# Nanobody variants against a Bacteroidota thioesterase-like protein

The target is a fluoroacetyl-CoA-specific thioesterase-like domain-containing protein from Bacteroidota.

Target sequence: MEIGKKLIIEKLVKESDTAAYYGSGFLHVFATPAMIALMEQSAHLLAKFSLTDTQDTVGIEVNVKHTRATPLGAKVYAEAELVAIDGKKLTFKVKAFDDSGSIGEGTHIRYIINPSKYMDRLS

Starting nanobody, numbered sequentially along the chain: QVQLQESGGGLVQAGGSLRLSCAASGFTSEILLEGWYRQAPGKEREFVAAIDFDGTISYADSVKGRFTISRDNAKNTVYLQMNSLKPEDTAVYYCAAEEKGSPLSKRYWGQGTQVTVSS

The two are predicted to dock like this:
Amino acid sequence: MEIGKKLIIEKLVKESDTAAYYGSGFLHVFATPAMIALMEQSAHLLAKFSLTDTQDTVGIEVNVKHTRATPLGAKVYAEAELVAIDGKKLTFKVKAFDDSGSIGEGTHIRYIINPSKYMDRLS
Amino acid sequence: QVQLQESGGGLVQAGGSLRLSCAASGFTSEILLEGWYRQAPGKEREFVAAIDFDGTISYADSVKGRFTISRDNAKNTVYLQMNSLKPEDTAVYYCAAEEKGSPLSKRYWGQGTQVTVSS
Repeated sequence: MEIGKKLIIEKLVKESDTAAYYGSGFLHVFATPAMIALMEQSAHLLAKFSLTDTQDTVGIEVNVKHTRATPLGAKVYAEAELVAIDGKKLTFKVKAFDDSGSIGEGTHIRYIINPSKYMDRLS
Repeated sequence: QVQLQESGGGLVQAGGSLRLSCAASGFTSEILLEGWYRQAPGKEREFVAAIDFDGTISYADSVKGRFTISRDNAKNTVYLQMNSLKPEDTAVYYCAAEEKGSPLSKRYWGQGTQVTVSS
């Protein structure tokens, strides 16, 4: 796992990604929580692809801005970049785009865990 | 029994194309993520491309614009269309899938298919 590694993911905005669906607004546009989920997914996969089968990560902080709306049916992207490693703590720079440019950015922090042990603590 | 069966590998000249297939069988739960990894001799396994249950697609930077991942749900098959192949793409390509589980998902690997790109 290397500082400076990036991953870009993409999808189409579906009805289930809209503010109206989330209940976070009445408009049928790409919801802020859906943008955050896509950013988190990019960071999760970036880490996961470099980890062993007995490791995963969990999100512990999201600090982002959603700066422009994207309509239902448009293509959206999220990019995660690993910018710091402190023991098990991974810090990511996250960005989101549509075909017209930037729609959001910020930081995201994930923690490396053993999934079996993590889930055992919850029960 | 869960199985992932890769096919479509082979020898191709630089600039050529191949299409890999990964047929999935034996899954009893939703497949959350399916994708391709590759391993060249003397190198670590690296991510190539993935598609999730919601249609979210990811590509490694080295293949973006040249490779296309797609899924045929009727056939339970994931494809990797590889265009503009380079000698650097020579590797064993593995299909992988993450099956939904409670409390934990499970990851499965195929046996791999060789892709060799000659100059």

Every structure and binding outcome here is computed, and nothing has been measured.

## Trial 1: R107Y

With R107Y in CDR3, the modelled interaction gets much weaker. Binder Arg107 forms a salt bridge with target Asp53, despite lying near the positive target Lys48. Tyrosine removes the charge, and the variant cannot be placed reliably on the target. Losing the bridge is a plausible cause, and the starting design stays the current lead.

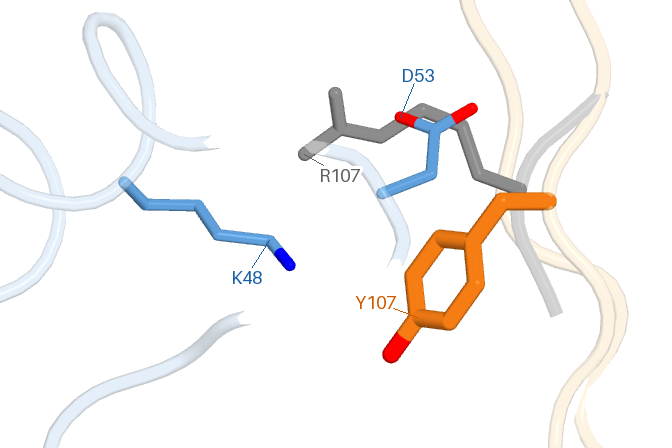
R107Y overlaid on the earlier pose near target Lys48 and Asp53, with the old side chain gray, the new one orange and target residues blue. Here and below, any dashes link polar atoms that lie close in one sampled model; some don't hold up in repeat predictions, and the text doesn't count them.

## Trial 2: R107E

Reversing the same charge with R107E comes out far behind in the prediction. Glutamate could in principle pair with target Lys48, but it would also face target Asp53 with a like charge. No dependable binding mode emerges, and arginine stays.

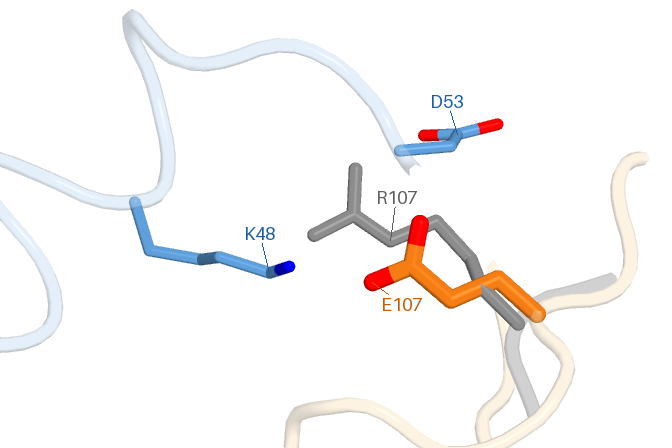
R107E overlaid on the earlier pose, with target Lys48 and Asp53.

## Trial 3: T56V + S58D + Y59N

The CDR2 edits T56V + S58D + Y59N make the modelled interaction far weaker. In the current lead, binder Thr56 rests against target Ile9 and Gln41, Ser58 against target Leu7 and Ile9, and Tyr59 only grazes the target. Aspartate beside those hydrophobic strand residues may be costly, but the variant's placement is uncertain and no edit is isolated. All three are dropped.

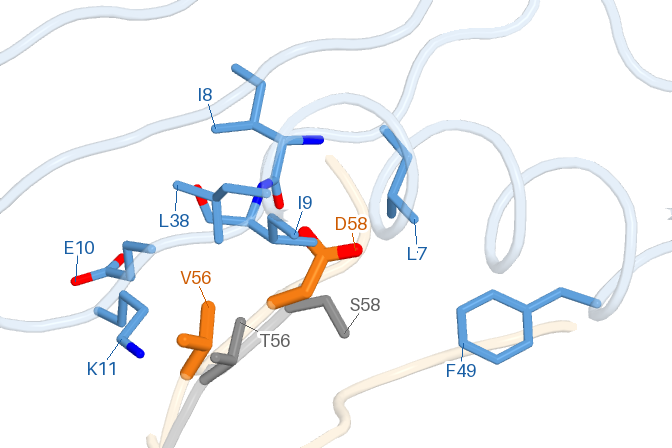
T56V and S58D overlaid on the earlier pose, with target Leu7 to Lys11, Leu38 and Phe49.

## Trial 4: R107Q

R107Q also lands far behind in the prediction and is set aside. Glutamine is long and polar but cannot form a salt bridge with target Asp53, and the complex has no convincing arrangement. The starting design appears to depend on arginine here.

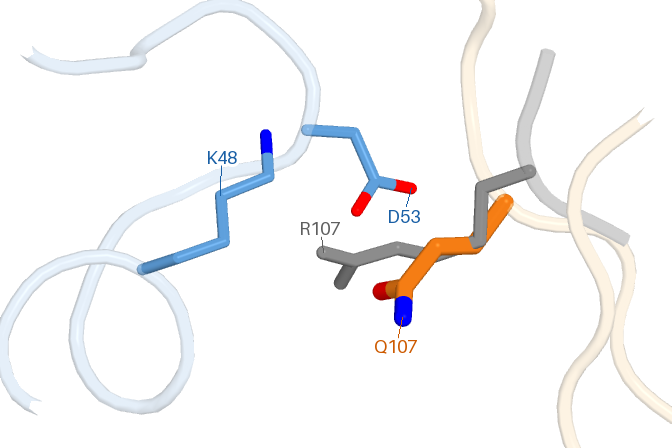
R107Q overlaid on the earlier pose, beside target Lys48 and Asp53.

## Trial 5: D52Q + D54W

After D52Q + D54W in CDR2, the modelled interaction is much weaker. Binder Asp52 hydrogen-bonds to target Gln41, while Asp54 pairs with target Lys11 and Lys14. Tryptophan would relieve the like-charge approach to target Asp17, but it gives up both salt bridges and adds bulk. That trade may explain the loss, although D52Q could contribute and the new contacts are too uncertain to read. Both aspartates stay.

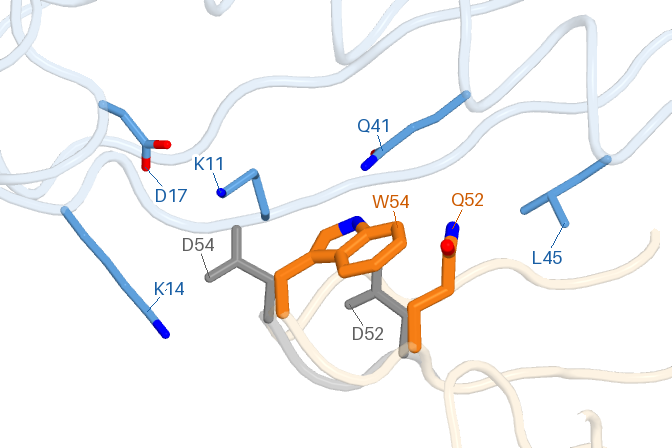
D52Q and D54W, with target Lys11, Lys14, Asp17, Gln41 and Leu45.

## Trial 6: L33I + L104I + R107L

L33I + L104I + R107L falls far behind in the prediction and is discarded. Binder Leu33 in CDR1 only brushes target Leu45 and Phe49, whereas Leu104 in CDR3 lies against target Pro115, Ser116 and Met119. The variant has no trustworthy placement. Removing binder Arg107 could be enough to explain this, so little can be concluded about either isoleucine.

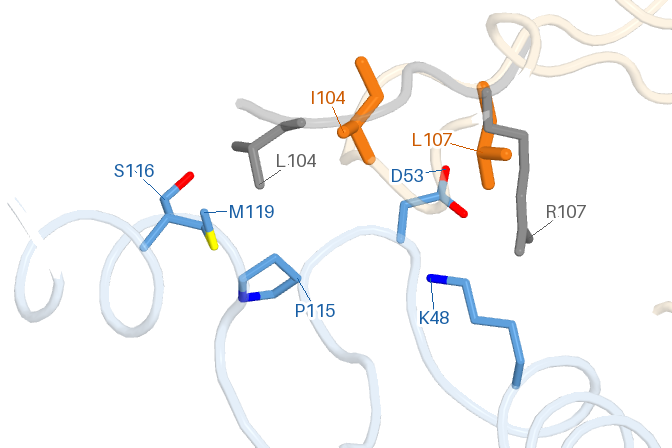
L104I and R107L overlaid on the earlier pose, with target Lys48, Asp53, Pro115, Ser116 and Met119.

## Trial 7: P103R

With P103R in CDR3, the modelled interaction gets stronger. Binder Pro103 simply sits against target Met119. Arginine keeps that contact, hydrogen-bonds to the methionine's backbone and forms a salt bridge with target Asp120. Its long aliphatic stem and charged tip seem well matched to this helix, where a hydrophobic residue adjoins an acidic one. This variant becomes the current lead.

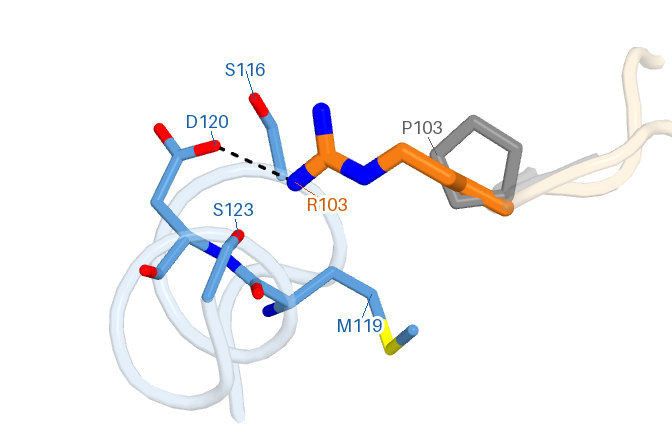
P103R, with target Ser116, Met119, Asp120 and Ser123.

## Trial 8: R107Y

Repeated with binder Arg103 in place, R107Y comes out behind in the prediction and is not kept. Tyrosine loses the bridge to target Asp53 and makes only glancing contact with target Lys48. The setback is smaller than in trial 1, perhaps because Arg103 gives CDR3 another anchor.

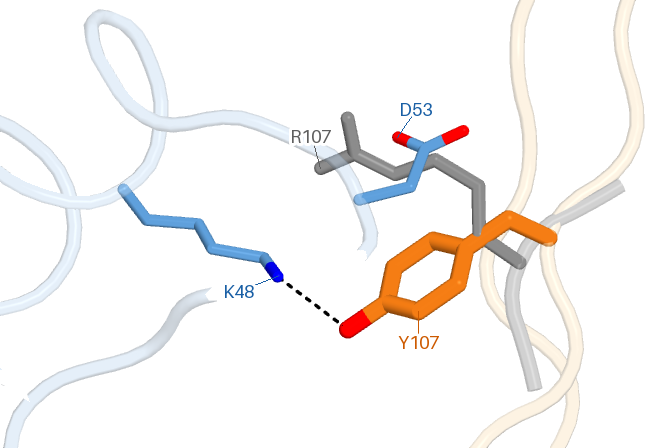
R107Y, with target Lys48 and Asp53.

## Trial 9: L33E + I57F

L33E + I57F leaves the modelled interaction far weaker. Binder Glu33 gains a salt bridge with target Lys48. In CDR2, Phe57 keeps the backbone-to-backbone hydrogen bond with target Glu10 and adds packing against it. However, binder Arg107 loses its bridge to target Asp53. That may matter in this background, but the contacts do not clearly explain so large a drop. Neither edit is retained.

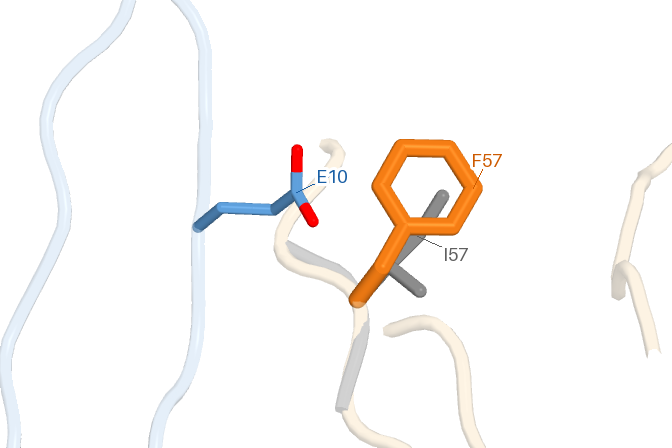
I57F, with target Glu10.

## Trial 10: G55D + L104Y

The pair G55D + L104Y comes out far ahead in the prediction. In CDR2, binder Gly55 hardly reaches target Glu10, whereas Asp55 forms a salt bridge with target Lys14, adding a second acid beside the target's lysines. In CDR3, Tyr104 covers target Pro115, Ser116 and Met119, as leucine did. The gain could come from the added charge pair, the broader aromatic surface or both. Both edits enter the current lead.

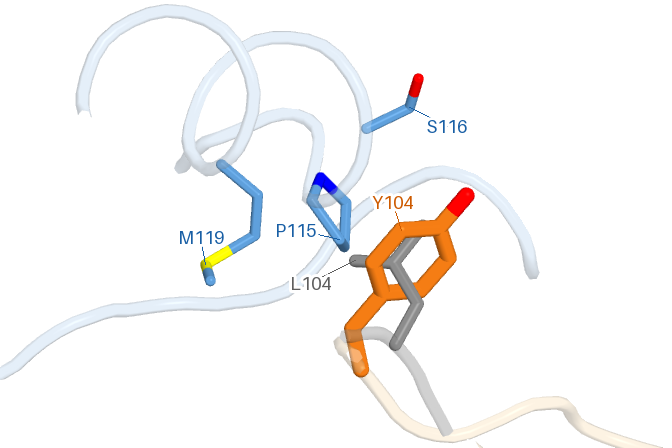
L104Y, with target Pro115, Ser116 and Met119.

## Trial 11: S58A

S58A makes the modelled interaction stronger and is carried forward. Binder Ser58 presses against target Ile9, while alanine only skims target Leu7, Ile8 and Ile9, so added contact does not explain the gain. One possibility is that removing a hydroxyl lowers the cost of excluding water from this hydrophobic stretch.

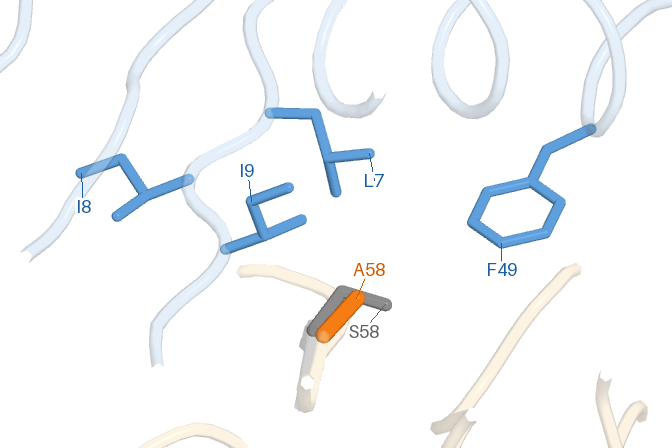
S58A, with target Leu7, Ile8, Ile9 and Phe49.

## Trial 12: R107Q

On this background, R107Q comes out about level in the prediction. The salt bridge to target Asp53 disappears, along with the like-charge approach to target Lys48. In the binder framework, Trp109 loses a hydrogen bond to target Asp53, while Tyr37 gains contact with target Phe49. The contrast with trial 4 suggests that the rest of the interface now carries more of the load. The current lead is unchanged.

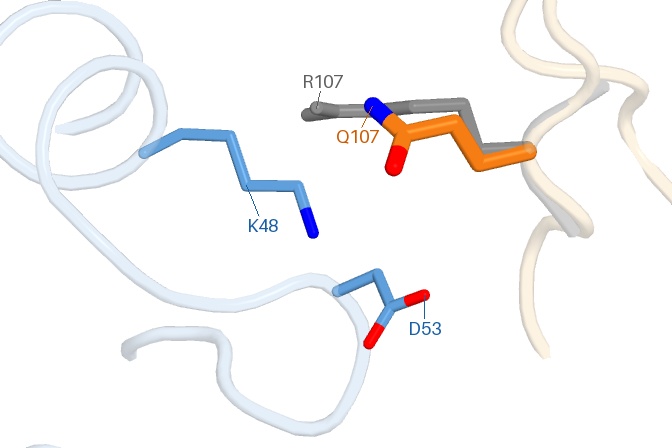
R107Q, with target Lys48 and Asp53.

## Trial 13: L33Q + I57L + E98D

Together, L33Q + I57L + E98D move the design ahead in the prediction. Binder Gln33 lightly touches target Gln41 and Leu45, and Leu57 preserves the backbone hydrogen bond to target Glu10. In CDR3, Glu98 grazes target Lys48, but the shorter Asp98 has no consistent partner. Elsewhere, binder Thr56 gains packing against target Lys11, and Arg107 loses both its salt bridge and its like-charge approach. These shifts do not single out a cause. All three edits join the current lead.

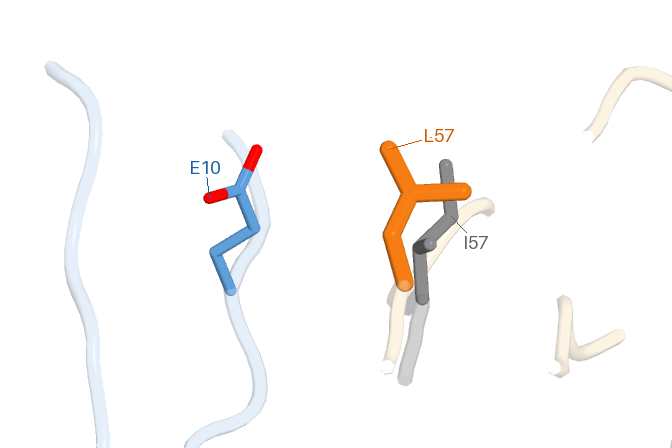
I57L, with target Glu10.

## Trial 14: T56M

T56M leaves the modelled interaction essentially unchanged. Methionine keeps threonine's contacts with target Ile9 and Gln41 but not with Lys11, while binder Tyr37 settles against target Phe49. The longer, nonpolar side chain seems tolerated without net benefit, and threonine stays.

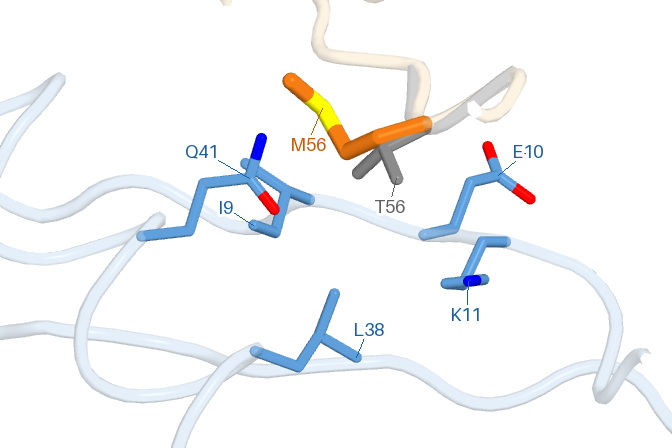
T56M, with target Ile9, Glu10, Lys11, Leu38 and Gln41.

## Trial 15: Q33Y + T56H + R107S

With Q33Y + T56H + R107S, the modelled interaction gets much weaker. Binder Tyr33 hydrogen-bonds to target Gln41, and His56 bonds to target Lys11 and Gln41 while reaching Leu38. Binder Ser107, like the arginine it replaces, makes only faint contact. Binder Asp98 gains a salt bridge with target Lys48, and framework Phe47 meets target Leu7.

Against these gains, target Lys14 loses its bridge to binder Asp55 and its packing with Asp54, and binder Trp109 loses its bond to target Asp53. Two new rings crowding target Gln41 may shift the binder away from more valuable contacts, though the edits cannot be judged separately. None is kept.

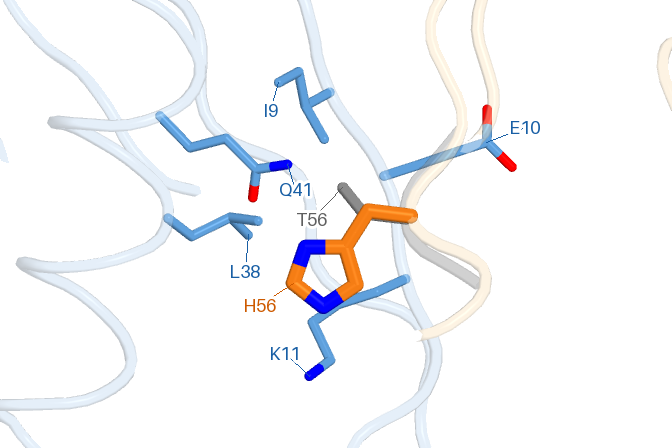
T56H, with target Ile9, Glu10, Lys11, Leu38 and Gln41.

## Final design: L33Q + G55D + I57L + S58A + E98D + P103R + L104Y

The trial 13 variant is the best of the series. It comes out far ahead of the start in the prediction, with a confidently modelled interface.

Final sequence: QVQLQESGGGLVQAGGSLRLSCAASGFTSEILQEGWYRQAPGKEREFVAAIDFDDTLAYADSVKGRFTISRDNAKNTVYLQMNSLKPEDTAVYYCAADEKGSRYSKRYWGQGTQVTVSS

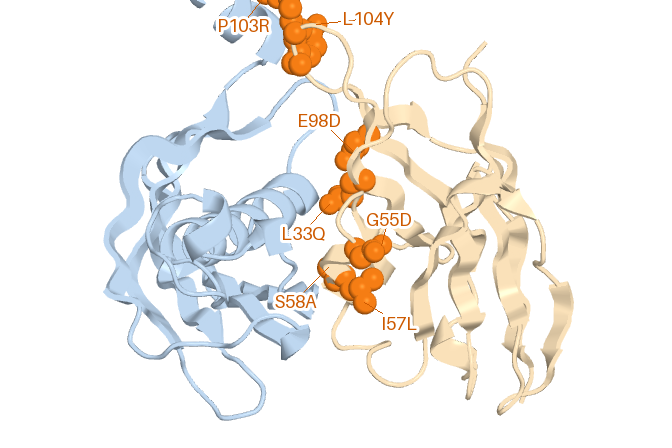
The final complex, with the target pale blue, the binder pale orange and side chains that differ from the start as orange spheres.

## What this target wants from a binder

The predictions favor an acidic CDR2. Binder Asp54 pairs with target Lys11 and Lys14, Asp55 adds another bridge to that Lys14, and Asp52 hydrogen-bonds to target Gln41. Along the target strand, binder Leu57 holds target Glu10 through its backbone, threonine and methionine serve about equally at 56, and alanine is preferred to serine at 58. Binder framework Phe47 supplies aromatic packing against target Phe49.

In CDR3, the predictions favor arginine at 103, against target Met119 and Asp120. Binder Tyr104 covers target Pro115 and Ser116, although its benefit is not separated from that of Asp55. Just beyond the loop, binder Trp109 hydrogen-bonds to target Asp53. Binder Arg107 matters greatly in the starting design, but glutamine does about as well once the modelled interface is stronger elsewhere.

The predictions argue against removing Arg107 from a sparsely anchored design. Less certainly, since these edits come in groups, they also disfavor replacing the CDR2 aspartates, placing acids at 33 or 58, and adding rings at 33, 56 or 57. Variants that gain new contacts can still come out far behind, so the contacts an edit displaces deserve as much attention as those it adds.